Stepwise mutation of a minibinder against the phosphatase PhoE

The target was the broad specificity phosphatase PhoE from Umboniibacter, possibly a single domain of it.

Target sequence: MPKLYIVRHGHPESGWSQDPDPGLSEVGQAQAAEAAKVLANYAYQQVVSSPMARAIQTARVSASELDIQTEQAIREIPSYWVPSSQRQSWLDNTLRSTWDSVEPEIKVWRESLTNWATSLEKDTLAFSHFVVINALIATATGAENVVNALPDHCAIAEFEIIDGQLHFLSIDKELDSSVMV

Starting binder sequence: MSREEIDRRIDRVFERIIEKYRERNPNPEYAEYLRRRFRELNPELRGVRSRRAARRHFLLFVVMEFDRDDLREMRPDFAELRDLLEERLEAQ

A model of the two together, with the target as the first chain:
């Protein structure tokens, strides 16, 4: 029964619309270093990362002594068909929607992600993204909404695979929405 | 209070949040990015028709840009922003 630990990358050095592939900010690097201390209590057999710079840099800081493999299946939610001037508004709308209502490109992306996760044979530490974690939670729980959890930067989401099915176990830290209420 | 006065107060709270954020992260390009995002937020909120929708819209903006430490440190500022956004909804 493989375990899957997915870490949301640390704080990026620039906003999404300013740089299509930003690395980590100084705050993000500190978050990744703190995550390294937490991850020292975890057991896994391999480390993979989204190909995005912010995920790779998180992995290099948090799992610095390990061989890190790039995994396309856990890449950021795709937006290549969306005009660049509309991508932020498009993302905001997508986060507020349901999996049934997203574009076919996102459904294909999510299917690829799900196939990767349910095919794991090793305990895996993965560095990835907010929407990837939410897509896997939705798969594991049957949730209709795109957003079901609010993983903080460098939060660790835990899953396990039982008989080819994904089970969501926990997230170690989430944004506290009560601040906004 | 008029919608214009509420909008000016919202702008002041956003600037205060950005200034506190700059003390932790001095990257001026990111601060300018946040200013642009906040300016975009105001027009989108003008179209929402319920308190629940306004809170959800704002929350989703926040989860992409800030972390727990930011929210904890700036708790009074985000609370003031929430109250102003609710007041803005009622003023339409």
């Amino acid at each position: 029964m493989p375990k899957l630990y997915i870490v949301r990358h640390g704080h990026p050095e620039s906003g999404w619309s300013q740089d299509p592939d930003p690395g980590l900010s100084e705050v993000g690097q500190a978050q990744a270093a703190e995550a390294a201390k937490v991850l020292a209590n975890y057991a896994y057999q391999q480390v993979v990362s989204s190909p995005m710079a912010r995920a790779i840099q998180t992995a290099r800081v948090s799992a610095s002594e390990l061989d890190i493999q790039t995994e396309q299946a856990i890449r950021e939610i795709p937006s290549y068909w969306v005009p660049s001037s509309q991508r932020q508004s498009w993302l905001d709308n997508t986060l507020r929607s349901t999996w049934d209502s997203v574009e076919p490109e996102i459904k294909v992306w999510r299917e690829s992600l799900t196939n990767w996760a349910t095919s794991l044979e090793k305990d895996t530490l993965a560095f990835s993204h907010f929407v990837v974690i939410n897509a896997l939670i939705a798969t594991a729980t049957g949730a209709e909404n795109v957003v079901n959890a609010l993983p903080d930067h460098c939060a660790i989401a835990e899953f396990e695979i039982i008989d080819g099915q994904l089970h969501f176990l926990s997230i170690d830290k989430e944004l506290d929405s009560s601040v906004m209420v | 209070m008029s919608r214009e006065e509420i909008d000016r107060r919202i702008d002041r709270v956003f600037e205060r949040i950005i200034e506190k954020y700059r003390e932790r992260n001095p990257n001026p390009e990111y601060a300018e990015y946040l200013r642009r995002r906040f300016r975009e937020l105001n027009p989108e909120l003008r179209g929402v028709r319920s308190r629940r929708a306004a809170r959800r819209h704002f929350l989703l903006f926040v989860v992409m840009e800030f972390d727990r430490d930011d929210l904890r440190e700036m708790r009074p500022d985000f609370a003031e922003l929430r109250d102003l956004l609710e007041e803005r909804l009622e003023a339409q």

All structures and outcomes were computed from predicted models of the interface, and none was measured.

The first step changed binder Glu44 to Val, Val62 to Ser and Phe66 to Ala, which was predicted to make the binder stick less tightly. Glu44 had lain near the like-charged target Asp92, Val62 had rested on target Met180, and Phe66 had grazed target Leu175. The variant could not be placed reliably, but losing two hydrophobic side chains may have outweighed any relief of repulsion.

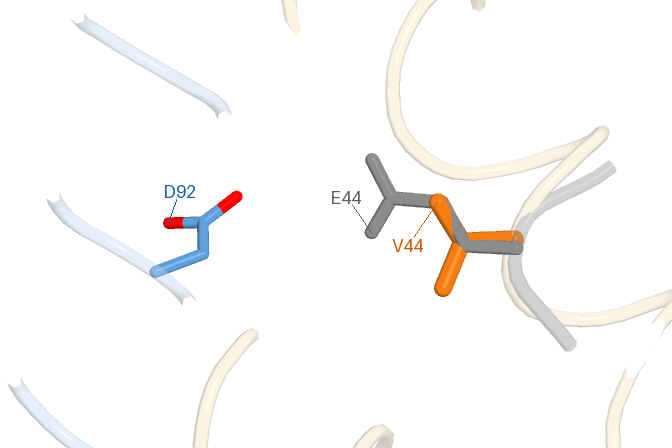
Glu44 to Val near target Asp92, overlaid on the earlier pose, with the old side chain gray, the new one orange and target residues blue. In every panel, a dashed line is a polar contact in that particular model; the discussion ignores those that don't recur across predictions.

Changing Met64 to Glu, in the binder's third helix, was a predicted loss for binding. The methionine had lain against target Leu95 and Phe130. No dependable pose emerged, but a carboxylate would be expected to suit these nonpolar neighbors poorly.

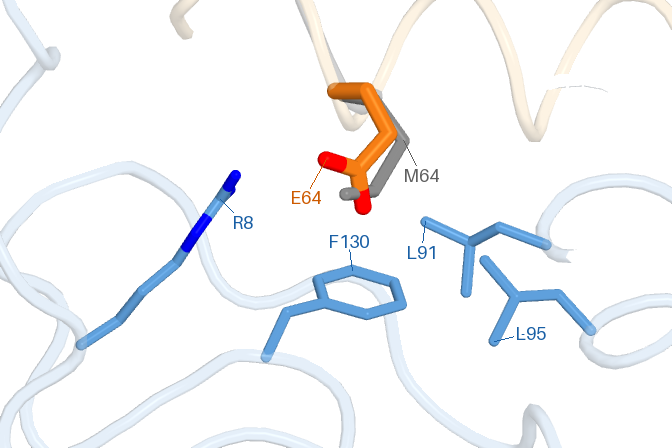
Met64 to Glu, with target Arg8, Leu91, Leu95 and Phe130.

Mutating Leu71 to Ile, in the fourth helix, did essentially nothing to predicted binding. The leucine had contacted target Leu175, and isoleucine is similarly hydrophobic, although the variant's placement was uncertain. The starting design was retained.

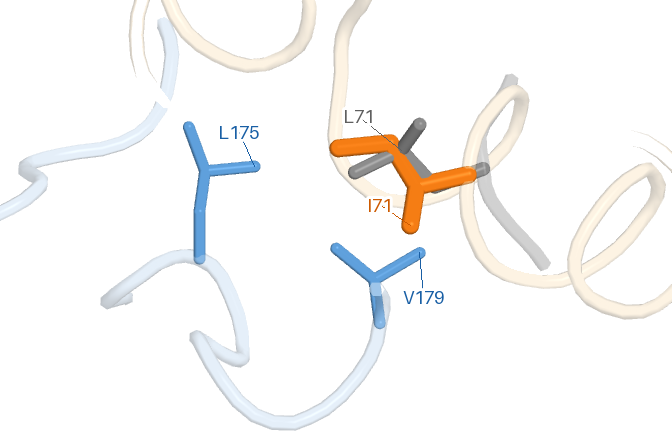
Leu71 to Ile, with target Leu175 and Val179.

Modelling Leu60 to Gly with Arg68 to Leu suggested poorer binding. Leu60 had nestled against target Leu95, Arg96 and Val147, while Arg68 had lain along target Asp152 and Lys173 to Leu175. The new contacts could not be established, but glycine offers no side chain for packing and tends to destabilize helices.

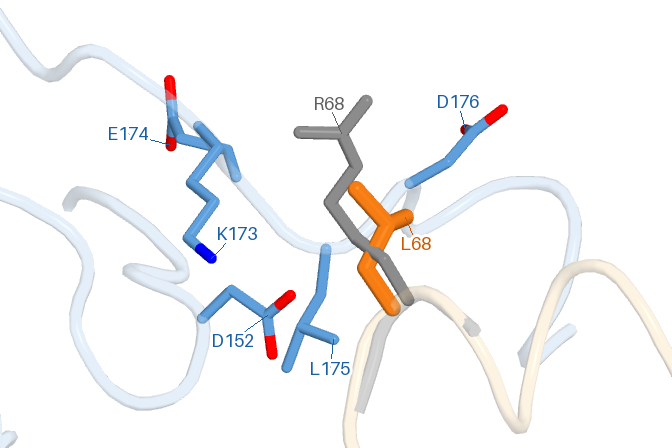
Arg68 to Leu, with target Asp152 and Lys173 through Asp176.

Replacing Asn25 with His was predicted to tighten binding. In this binder loop, asparagine had only brushed target His11, Ser25 and Val27, whereas histidine settled against His11 and Val27. Its ring probably filled the space better. Binder Arg75 also gained a salt bridge to target Asp176, and the variant became the best design so far.

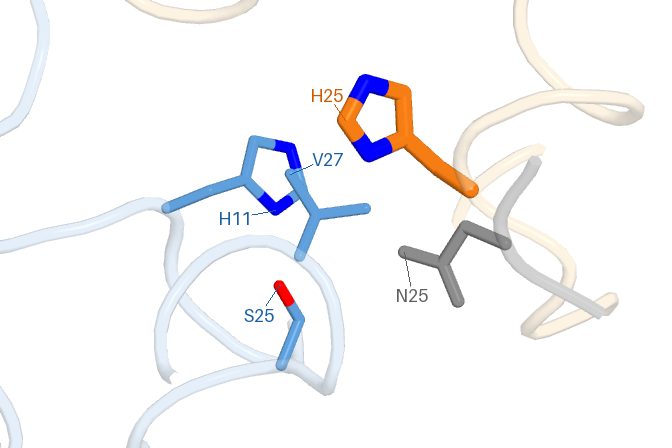
Asn25 to His, with target His11, Ser25 and Val27.

Tyr33 to His, in the second helix, counted as a loss for modelled binding. The tyrosine had covered target Gly15 and Gln18 and hydrogen bonded to target Gln88. The shorter histidine may have been unable to span these sites, though its pose was unresolved.

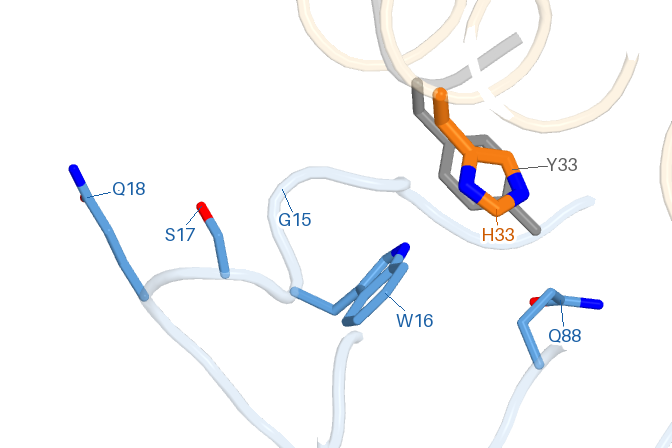
Tyr33 to His, with target Gly15 through Gln18 and Gln88.

Relative to the best design so far, Tyr21 to Thr with Val63 to Leu greatly reduced predicted binding. Tyr21 had hydrogen bonded to target His11, and Val63 had sat against target Phe130, Leu150 and Leu175. Threonine may have been too short and leucine too bulky, but the variant lacked a trustworthy pose and neither mutation was tested alone.

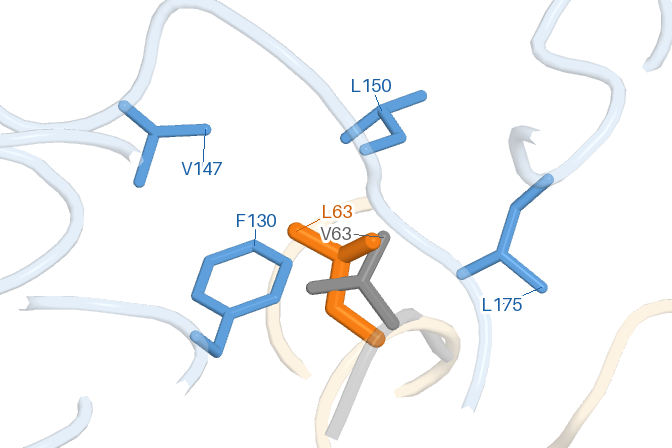
Val63 to Leu, with target Phe130, Val147, Leu150 and Leu175.

The calculation for Tyr30 to His with Phe78 to Pro suggested better binding. Tyr30 had lain across target His11 and Glu13 to Gly15. His30 touched less of this loop but hydrogen bonded to Glu13 and the backbone of Ser14, which plausibly suited its polar surface. Binder position 78 only skimmed the target around Met180, before and after. Both mutations were carried forward, their contributions unseparated.

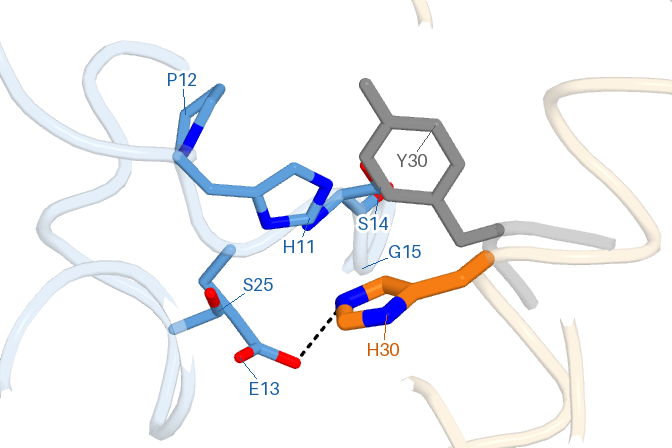
Tyr30 to His, with target His11 through Gly15 and Ser25.

Together, Tyr33 to Val, Glu44 to Asp and Arg56 to Gln were predicted to make the binder stick far less tightly. Val33 kept the tyrosine's contact with target Trp16 but not with Ser14. Asp44 lost a hydrogen bond to target Ser89 and a salt bridge to target Arg96, and Gln56 lost a hydrogen bond to the target Val147 backbone. Binder Arg37 also stopped pairing with target Asp92. All three replacements were shorter, so lost reach was a likely cause.

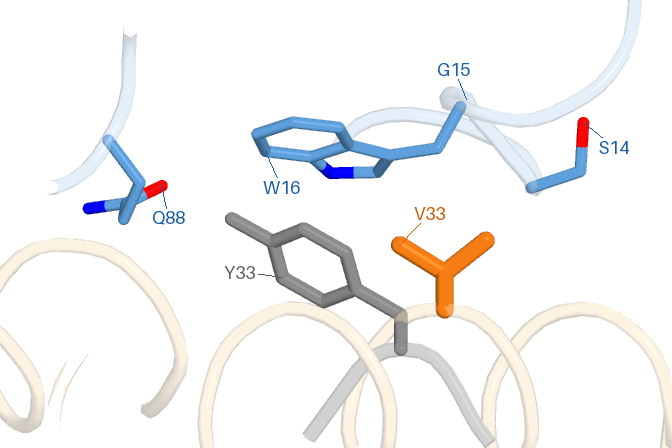
Tyr33 to Val, with target Ser14, Gly15, Trp16 and Gln88.

Val63 to Ala was a predicted gain for binding. Alanine gave up contact with target Leu175 but still met target Phe130 and Leu150 and kept the backbone hydrogen bond to target Arg8. A smaller side chain may have let the helix seat more comfortably, consistent with the earlier leucine variant. Ala63 was kept.

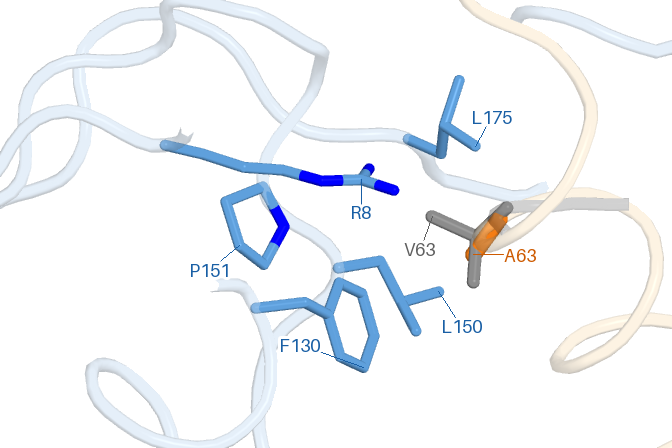
Val63 to Ala, with target Arg8, Phe130, Leu150, Pro151 and Leu175.

Changing Asp67 to Ala sharply reduced computed binding. This binder loop residue had hydrogen bonded to target Gln31 while lying near the like-charged target Asp152. The variant had no reliable pose, but the result implied that the polar anchor was worth more than the repulsion cost.

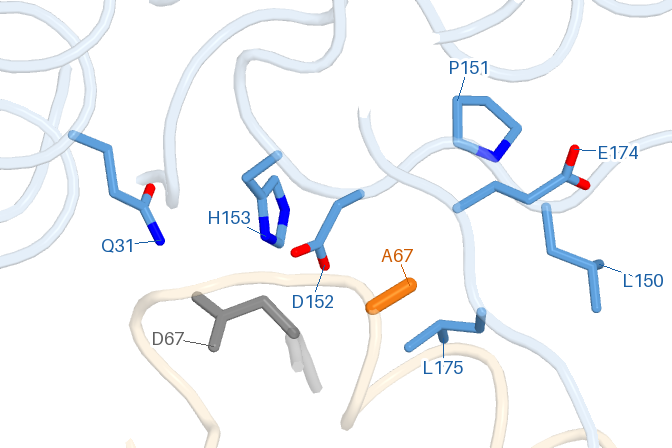
Asp67 to Ala, overlaid on the earlier pose, with target Gln31, Leu150 through His153, Glu174 and Leu175.

Modelling Glu29 to Arg, Gly47 to Thr and His57 to Met pointed to better binding. Position 29 traded contacts with target Gly15 and Trp16 for a salt bridge to target Glu13. Met57 stayed against target Arg96 without the histidine's hydrogen bond, and position 47 made no lasting target contact in either form. No single mutation could be credited, and all three entered the best design so far.

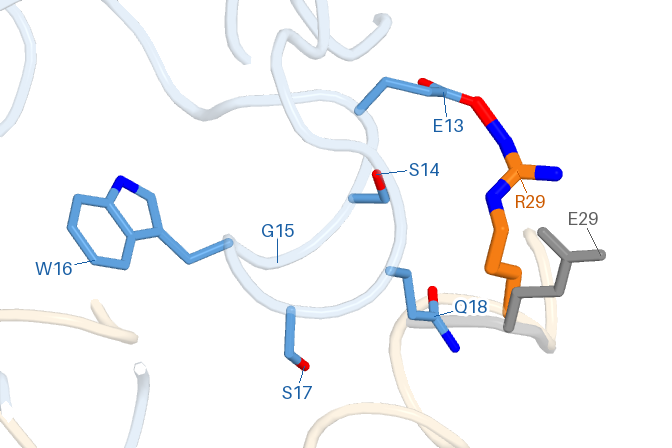
Glu29 to Arg, with target Glu13 through Gln18.

With Arg29 changed to Ser, the binder was predicted to stick much as before. Serine lost the salt bridge and only grazed target Glu13 to Gly15, suggesting that the charge pair added little. Arg29 remained in place.

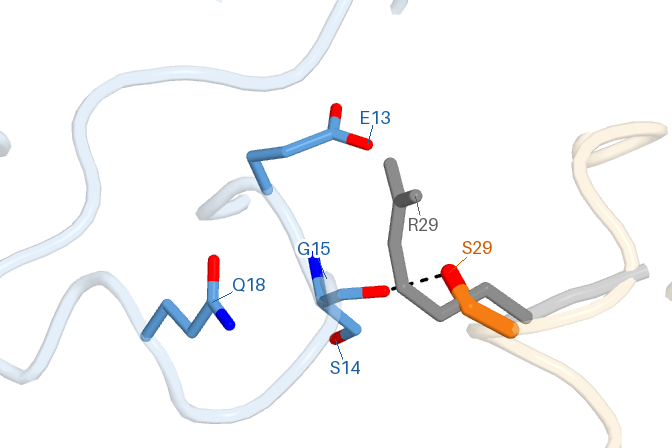
Arg29 to Ser, with target Glu13, Ser14, Gly15 and Gln18.

Ile18 to Val with Arg68 to Ser made little difference to modelled binding. Position 18 stayed clear of the target. Ser68 kept the backbone hydrogen bond to target Asp152 and added a side-chain one, perhaps offsetting the lost packing on Asp152 and target Val179. Neither mutation was adopted.

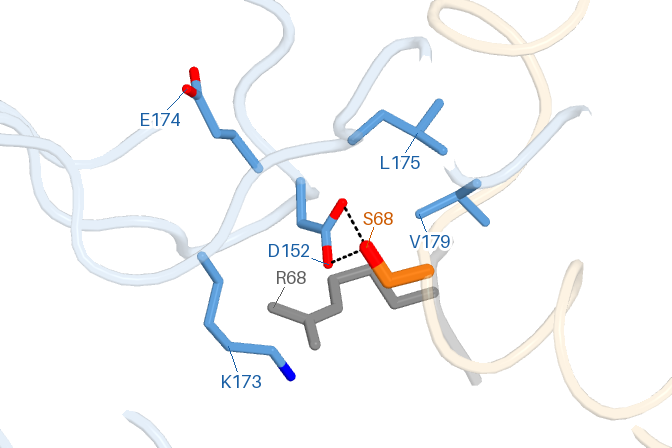
Arg68 to Ser, with target Asp152, Lys173, Glu174, Leu175 and Val179.

Leu71 to Ile with Met74 to Ala lowered predicted binding substantially. Leu71 had pressed on target Leu175 and Val179, whereas Ile71 merely brushed target Met180, and binder Asp67 lost its hydrogen bonds to target His153. Position 74 had no sustained target contact either way. Since Ile71 alone had been neutral in the starting design, the loss may have reflected Ala74, the combination or the changed background.

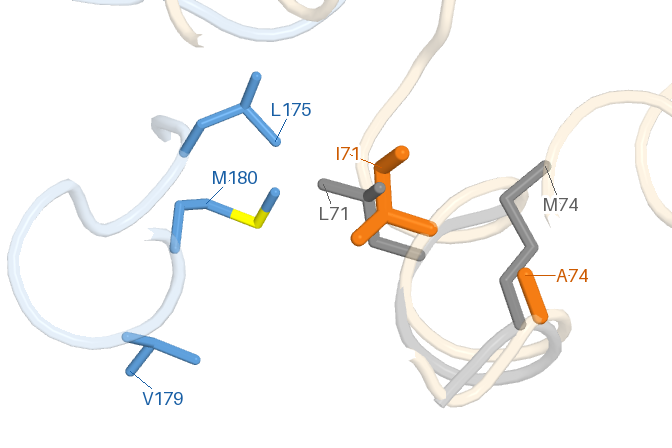
Leu71 to Ile and Met74 to Ala, with target Leu175, Val179 and Met180.

Modelling Asp67 to Glu, Arg75 to Glu and Ala79 to Phe suggested much poorer binding. Glu67 still hydrogen bonded to target Gln31 and His153, but no longer to the His153 backbone. Glu75 lost arginine's hydrogen bonds to the backbone of target Ser178, Val179 and Val181, plausibly because a carboxylate cannot donate to carbonyl oxygens. Phe79 gained packing on target Val179, which evidently did not compensate.

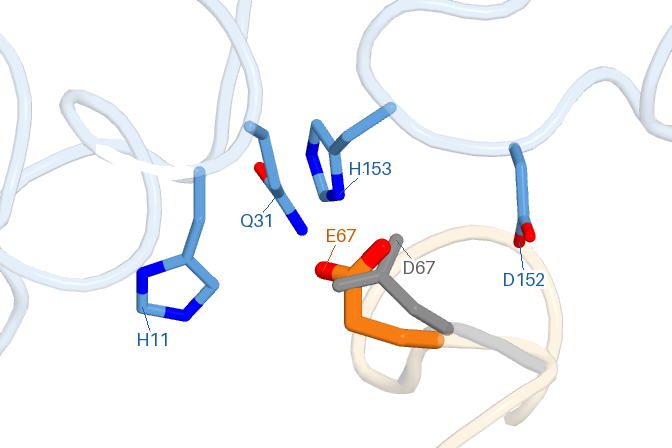
Asp67 to Glu, with target His11, Gln31, Asp152 and His153.

The best design overall carried Asn25 to His, Glu29 to Arg, Tyr30 to His, Gly47 to Thr, His57 to Met, Val63 to Ala and Phe78 to Pro. It was predicted to bind far better than the starting design, with a confidently modelled interface.

Final binder sequence: MSREEIDRRIDRVFERIIEKYRERHPNPRHAEYLRRRFRELNPELRTVRSRRAARRMFLLFVAMEFDRDDLREMRPDPAELRDLLEERLEAQ

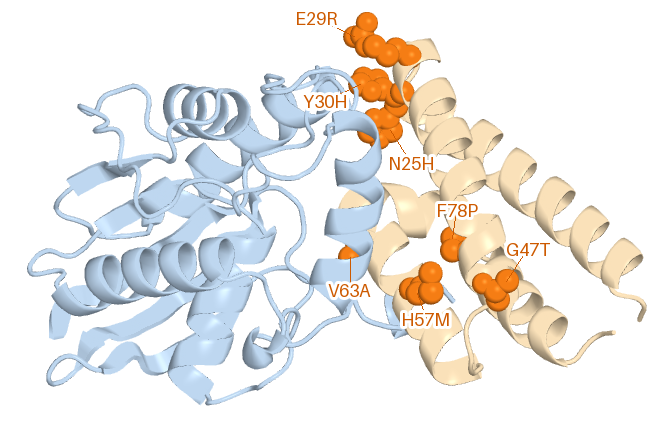
The final complex, with the target pale blue, the binder pale orange and side chains that differ from the start as orange spheres.

Overall, the predictions favored nonpolar binder residues facing target Leu95, Phe130, Val147 and Leu150: Leu60, Met64 and a small alanine at 63. Around target His11 and Glu13, they favored rings able to hydrogen bond, with Tyr21, His25 and His30. Binder Asp67 anchored target Gln31 and His153, while Leu71 and Arg75 held the target's C-terminal segment through packing and hydrogen bonds to its backbone. Positions 29 and 68 tolerated serine. The single mutations argued against an acid at 64, alanine at 67 and histidine in place of Tyr33. Less certainly, the combined mutations argued against added bulk at 63, an acid at 75 and shorter side chains at 21, 44, 56 and 60.